User: How does a nanobody grip a patch where leucine, methionine and proline mingle with acidic side chains and polar backbone? The target is an MmcQ/YjbR family DNA-binding protein from Xanthomonadaceae.

Target: MSTRASGDRAASKVQSTSRRKRRAFDTQAVRDIALALPEVVEMPHFDFGSFRVNGKLFITLPPGGTHIHAFVDEQERLTALTMYPDGLEPLAWGRRVVGLRVALEEARPEAVEHLIRAAWRNKAPKRLLDRVAPSHTKH

Starting nanobody: DVQLQESGGGLVQAGGSLRLSCAASGSVDSFLIMGWWRQAPGKEREFVARITNGDDILLADSVKGRFTISIDSAENTLALQMNRLKPEDTAVYYCFAVSTRKYWGQGTQVTVSS

This is the structural model for those sequences.
Amino acid sequence: MSTRASGDRAASKVQSTSRRKRRAFDTQAVRDIALALPEVVEMPHFDFGSFRVNGKLFITLPPGGTHIHAFVDEQERLTALTMYPDGLEPLAWGRRVVGLRVALEEARPEAVEHLIRAAWRNKAPKRLLDRVAPSHTKH
Amino acid sequence: DVQLQESGGGLVQAGGSLRLSCAASGSVDSFLIMGWWRQAPGKEREFVARITNGDDILLADSVKGRFTISIDSAENTLALQMNRLKPEDTAVYYCFAVSTRKYWGQGTQVTVSS
């Protein structure tokens, strides 16, 4: 069950419906975005799906298809947690915050796409960073 | 579980000042981020200000030079000092805090009359 952000109760008149029976639309959108990035490999990581670049995890997909974990750096975590009010929480491993836990039903699509790209940039080797400059495609 | 409670809202003339407070049930020093968003009737929510546990402050452009955000560890509160208020600042102001989760207060109304 996704959680609507608490701030929405003051302004929003639109209520989300149950998502249990929906197809894994949100995870497919994540897959589409991640696999469009250079040298991304999809592979299992324990019970999770994962996307890697240069052998390093940048996105994992916990079972259930409702969330992703995005491994962005600290500056991106603080910015995202400030500027995207819905669907984001810190992801902690023990006492260390290592990324963001993102609820796909609640987060804005543009926030999810931004975080996937930011996570990829955080893990990609330097040689690849020039290939994904914010510019129009070469084709 | 953390609870946040705002206070200090009210009616004020344009050019006036208000100080909002946000009391937390947990220690304010334990949060990664504390801050304020606001929502005017019929508009989307708008970021106002935040402070991190490293004392890094970010203010929305619309409030820079007029609003100040601070943490009072002794009172265990987050504060928003609002000066030179304009009618455009009329909104419900929500406190938020981030630790292992993100928490929101219930909001406090600020009304600025011309």

Expert: It has to cover the greasy surface while giving partners to the polar groups it shields from water. Every effect on binding described here, like every structure, is computed rather than measured.

Numbering runs sequentially along each chain, with no antibody scheme. The site spans target Leu78 to Pro90: a helix carrying Leu78, Leu81, Thr82 and Met83, a loop with Tyr84, Pro85 and Asp86, and a strand with Glu89 and Pro90. The nanobody meets it with both its CDR loops and its framework.

User: The first round puts valine in place of the binder's Lys102, in CDR3. What happens?

Expert: The lysine hydrogen-bonds to the backbone of target Leu81 and Tyr84. With valine, the design ranks far lower than the start, which remains the running best. No reliable bound arrangement emerges, plausibly because a short hydrocarbon side chain cannot supply those bonds.

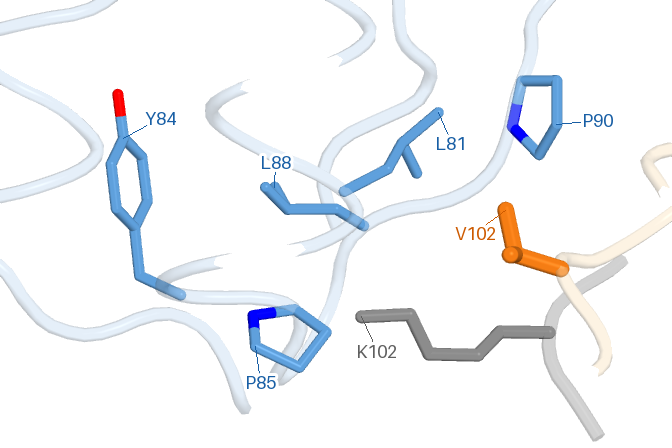
Valine (orange) in place of Lys102 (gray), with target Leu81, Tyr84, Pro85, Leu88 and Pro90 in blue. Throughout, dashed lines are the polar contacts of just the one model drawn; the text follows the consensus of the predictions, so the two can differ.

User: What about isoleucine in place of Leu58, glycine in place of Val98 and tyrosine in place of Arg101, all together?

Expert: Binder Val98 rests against target Leu81 and Pro90. Leu58, in CDR2, only grazes target Thr82 and Met83, as Arg101 does target Glu89 and Pro90. The combination is predicted to bind far worse and has no convincing placement. Glycine may leave a hole and loosen CDR3, but this round cannot single out one substitution.

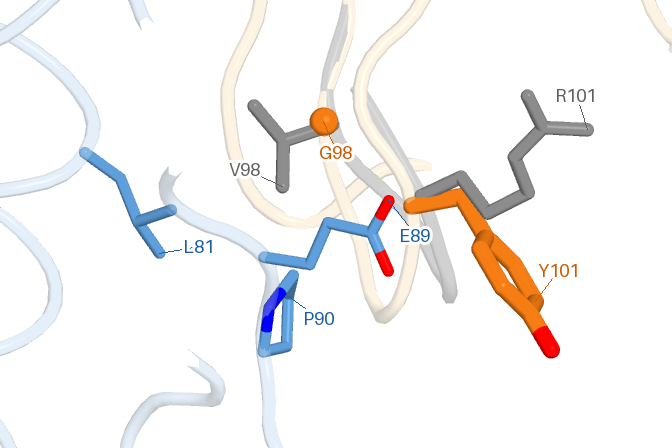
Tyrosine in place of Arg101 and glycine in place of Val98, overlaid on the earlier pose beside target Leu81, Glu89 and Pro90.

User: And glutamate in place of Lys102?

Expert: This reverses the charge of the side chain bonded to the backbone of target Leu81 and Tyr84. It is computed to be strongly unfavorable, leaving no trustworthy contacts to inspect. Backbone carbonyls need hydrogen-bond donors, and a carboxylate would probably repel them.

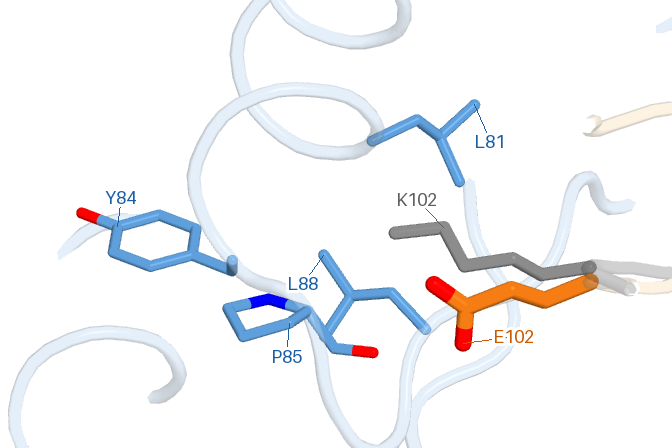
Glutamate in place of Lys102, overlaid on the earlier pose near target Leu81, Tyr84, Pro85 and Leu88.

User: How does phenylalanine in place of Leu32 fare?

Expert: This CDR1 leucine lies against target Pro90. The variant ranks lower than the running best. The ring settles against target Val97 instead and the nanobody shifts, suggesting that the larger group fits the original spot less well.

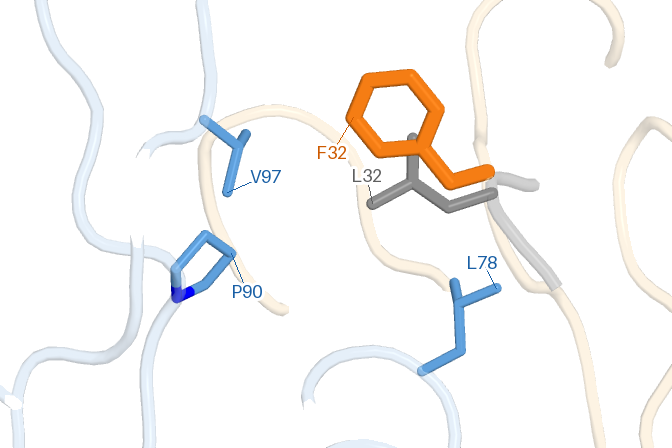
Phenylalanine in place of Leu32, with target Leu78, Pro90 and Val97.

User: What does lysine in place of Arg101 do?

Expert: The CDR3 arginine brushes target Glu89 and Pro90. Predicted binding is essentially unchanged, so the running best keeps arginine. Lysine makes the same faint contacts, plus one with target Thr3. Either long, positive side chain seems to serve near the glutamate.

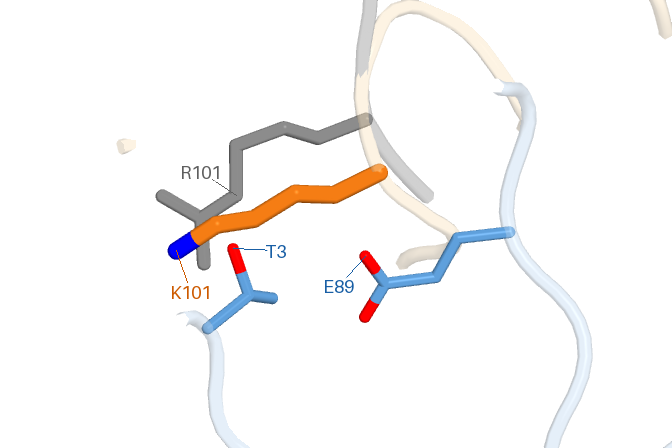
Lysine in place of Arg101, with target Thr3 and Glu89.

User: And valine in place of Ser99?

Expert: This CDR3 serine has only a glancing contact with target Pro90. Valine is predicted to bind far worse, with no dependable pose. So faint a contact does not explain the drop; perhaps the loop cannot accommodate a bulkier, branched residue.

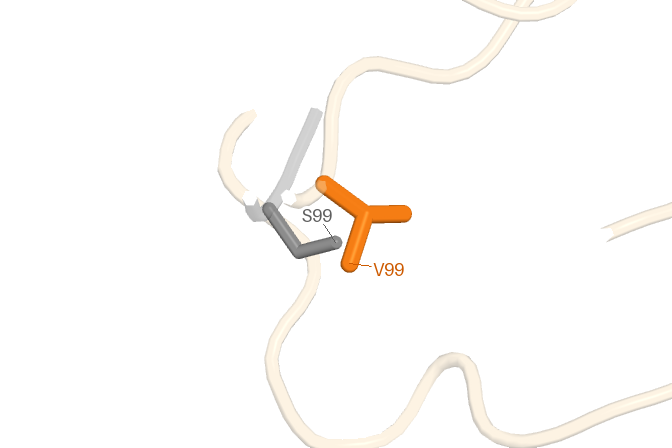
Valine in place of Ser99, with no target residue near enough to draw.

User: What comes of threonine in place of Leu58?

Expert: The binder's leucine sits at the fringe of target Thr82 and Met83. The substitution is computed to be highly unfavorable, and the complex becomes uncertain. The contacts offer little explanation, though leucine might support neighboring binder side chains in a way that a smaller, polar residue cannot.

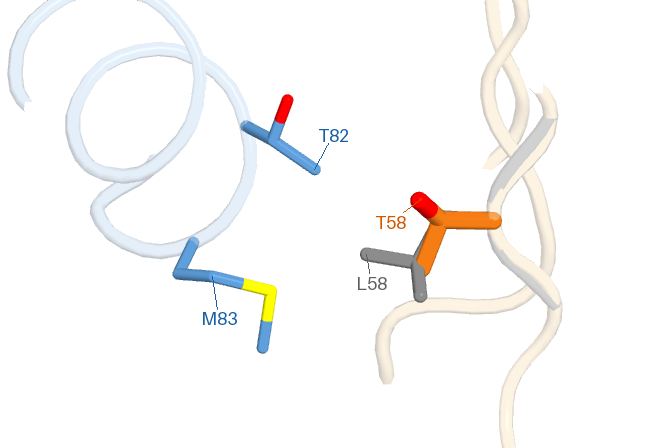
Threonine in place of Leu58, superimposed on the earlier pose by target Thr82 and Met83.

User: Suppose asparagine goes in place of Leu32?

Expert: That exchanges the leucine lying on target Pro90 for a polar residue of similar size. The design ranks far lower and cannot be placed with confidence. An amide is costly to remove from water and is probably a poor partner for proline's nonpolar ring.

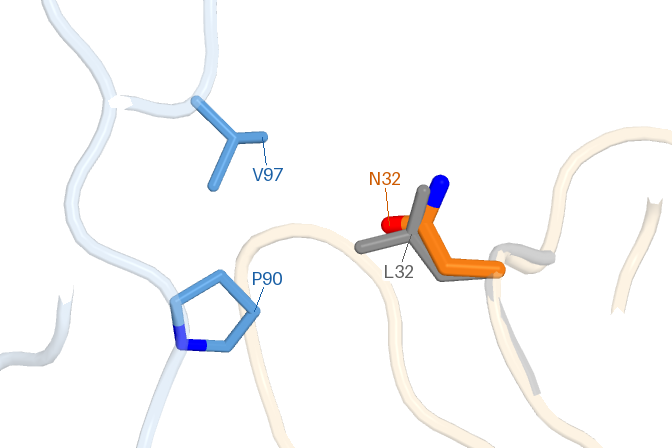
Asparagine in place of Leu32, laid over the earlier pose with target Pro90 and Val97.

User: What about alanine in place of Lys102?

Expert: The side chain reaching the backbone of target Leu81 and Tyr84 shrinks to a methyl group. This variant is predicted to bind much worse, and its position is unresolved. Alanine brings neither branching nor negative charge, so losing the long, positive donor is the likely problem it shares with valine and glutamate.

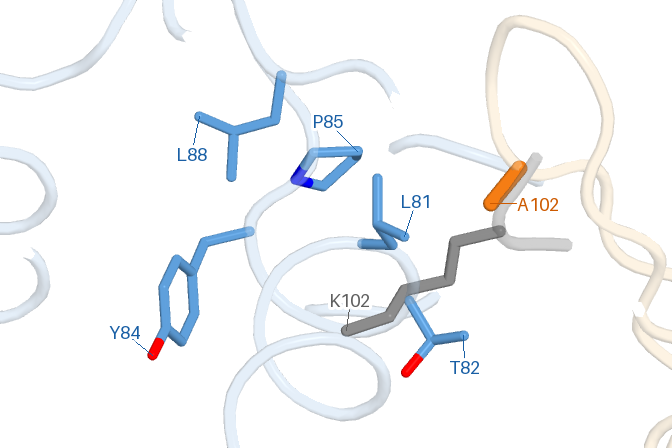
Alanine in place of Lys102, with target Leu81, Thr82, Tyr84, Pro85 and Leu88.

User: How does the round with valine in place of Arg101 go?

Expert: The arginine only skims target Glu89 and Pro90. Valine ranks far below the running best, without a credible pose. Since lysine is tolerated, positive charge or a flexible, unbranched chain may matter more than those light contacts suggest.

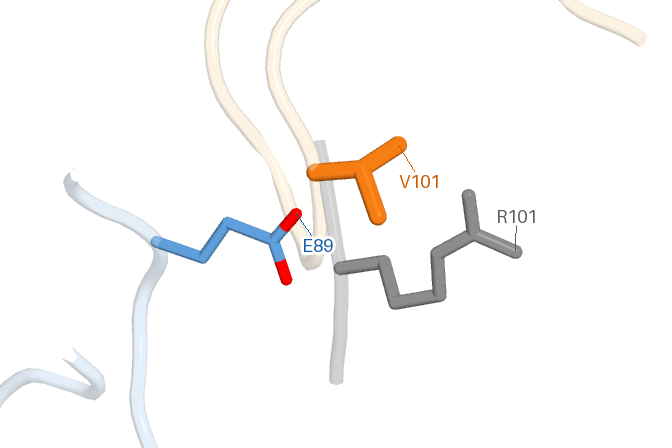
Valine in place of Arg101, with target Glu89.

User: And isoleucine in place of Val98?

Expert: This CDR3 valine nestles against target Leu81 and Pro90. Adding a single carbon is computed to be very unfavorable. No clear binding geometry results, but a reasonable inference is that valine already fills the available space.

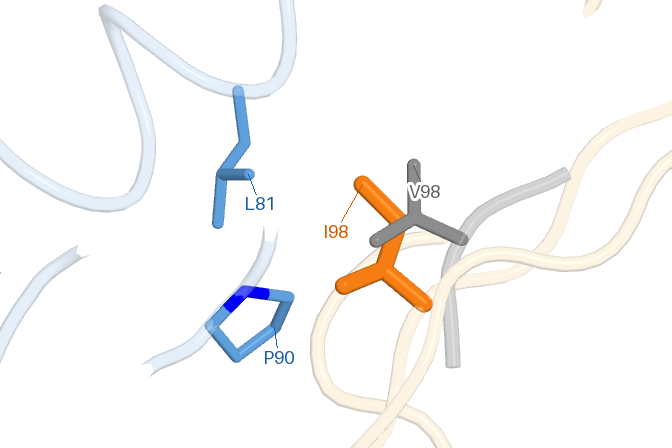
Isoleucine in place of Val98, with target Leu81 and Pro90.

User: What happens with tyrosine in place of Ile33?

Expert: The isoleucine, in CDR1, presses on Leu78 and Leu81 of the target helix. Tyrosine is predicted to bind far worse, and no reliable complex emerges. Its long, hydroxyl-tipped ring may crowd a surface better suited to a compact aliphatic group.

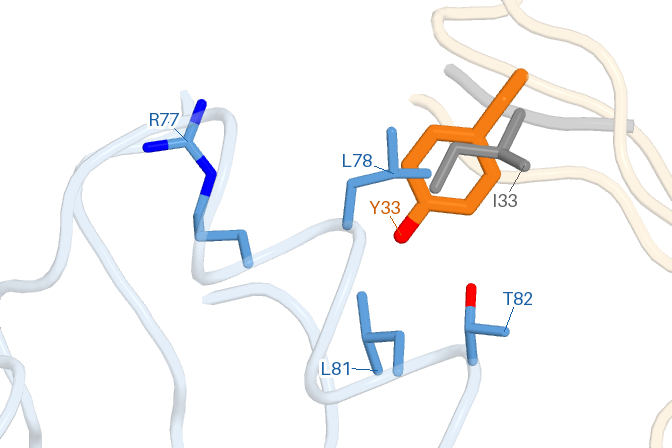
Tyrosine in place of Ile33, with target Arg77, Leu78, Leu81 and Thr82.

User: And alanine in place of Phe96?

Expert: At the base of CDR3, the phenylalanine scarcely reaches target Leu81. The alanine variant ranks much lower, with its placement in doubt. Direct contact does not account for that, although the ring could be bracing the nanobody's own binding face.

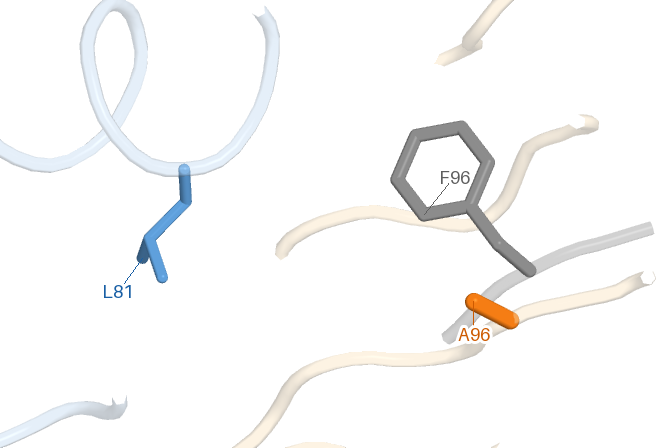
Alanine in place of Phe96, with target Leu81.

User: What about arginine in place of Lys102?

Expert: At stake again are the lysine's hydrogen bonds to the backbone of target Leu81 and Tyr84. Arginine is predicted to bind better, and this design becomes the running best. The new side chain bonds to the backbone of target Leu81 and Pro85 and also lies against that proline. The nanobody shifts, and its framework Trp37 loses a hydrogen bond to the backbone of target Thr82. The flat guanidinium group probably compensates by combining positive charge and hydrogen-bond donors with a broader packing surface.

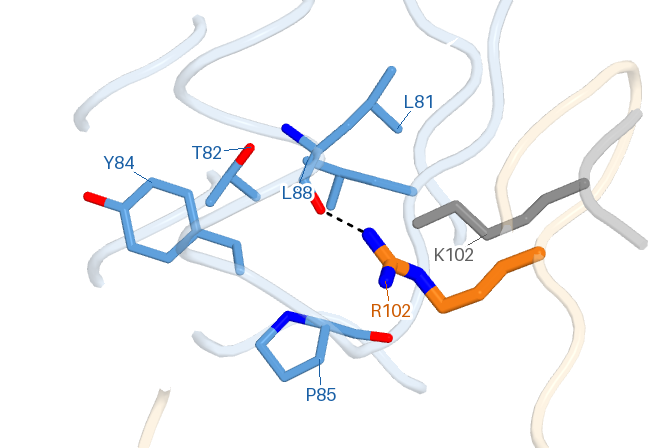
Arginine in place of Lys102, with target Leu81, Thr82, Tyr84, Pro85 and Leu88.

User: With Arg102 carried forward, what does leucine in place of Arg50 do?

Expert: Arg50, in CDR2, both hydrogen-bonds to target Thr82 and leans against it. The substitution is computed to be strongly unfavorable and is not kept. It yields no firm pose, possibly because leucine has neither the reach nor the donors to satisfy the threonine.

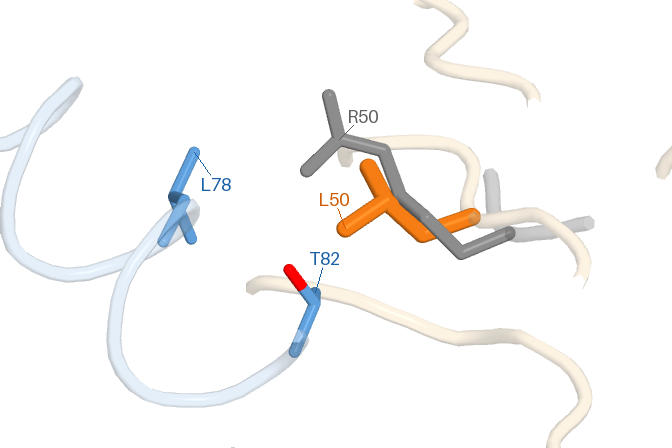
Leucine in place of Arg50, with target Leu78 and Thr82.

User: How about glycine in place of Asp55, alanine in place of Ser99 and lysine in place of Arg101, together?

Expert: In the running best, Asp55 of CDR2 has no persistent target contact, Ser99 grazes target Pro90, and Arg101 brushes target Glu89. The combination ranks higher, and all three substitutions are kept. The pose shifts, with binder Ala99 still just reaching target Pro90, while Gly55 and Lys101 have no lasting partner on the target. These contacts do not explain the gain. Altered loop shape or overall charge might, but no substitution can be credited alone.

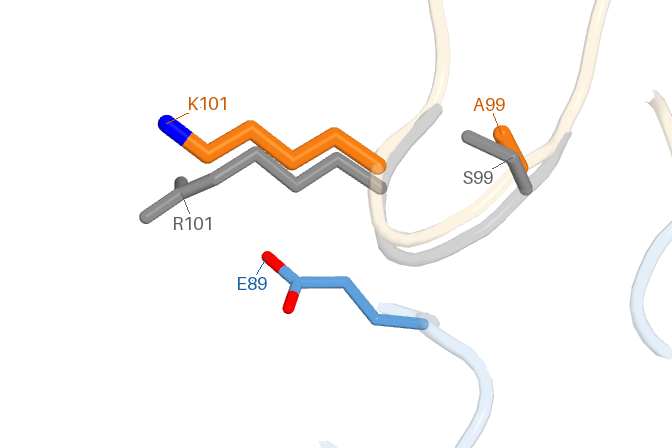
Lysine in place of Arg101 and alanine in place of Ser99, with target Glu89.

User: Which design is best overall?

Expert: It is the one carrying Gly55, Ala99, Lys101 and Arg102. It ranks far higher than the start, though its interface is predicted with only moderate confidence.

Final nanobody: DVQLQESGGGLVQAGGSLRLSCAASGSVDSFLIMGWWRQAPGKEREFVARITNGGDILLADSVKGRFTISIDSAENTLALQMNRLKPEDTAVYYCFAVATKRYWGQGTQVTVSS

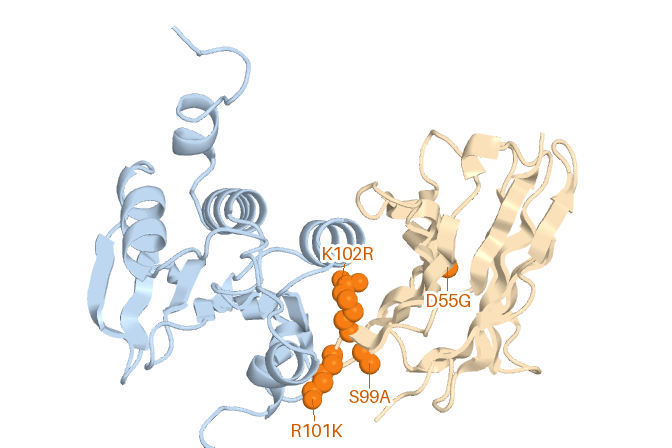
The whole final complex, with the target pale blue, the binder pale orange and side chains that differ from the start as orange spheres.

User: So what does this target want from a binder?

Expert: The predictions favor closely fitted aliphatic side chains: binder Leu32 on target Pro90, Ile33 on target Leu78 and Leu81, and Val98 on target Leu81 and Pro90. The binder's framework aromatics Trp37, Phe47 and Trp104 cover target Thr82, Met83 and Pro85, its Thr52 meets target Leu78, and its Arg45 forms a salt bridge with target Asp86, although no round tests these positions.

Long, positive donors are favored for the hydrogen bonds: binder Arg50 for target Thr82, and arginine over lysine at binder position 102 for the target backbone where helix turns into loop. At the binder's margins, the predictions support keeping Leu58 and Phe96, a small residue at 99, and lysine or arginine at 101.

They disfavor extra bulk at binder positions 32, 33, 98 and 99, polar replacements for the leucines at 32 and 58, and removing the positive side chain at 50, 101 or 102.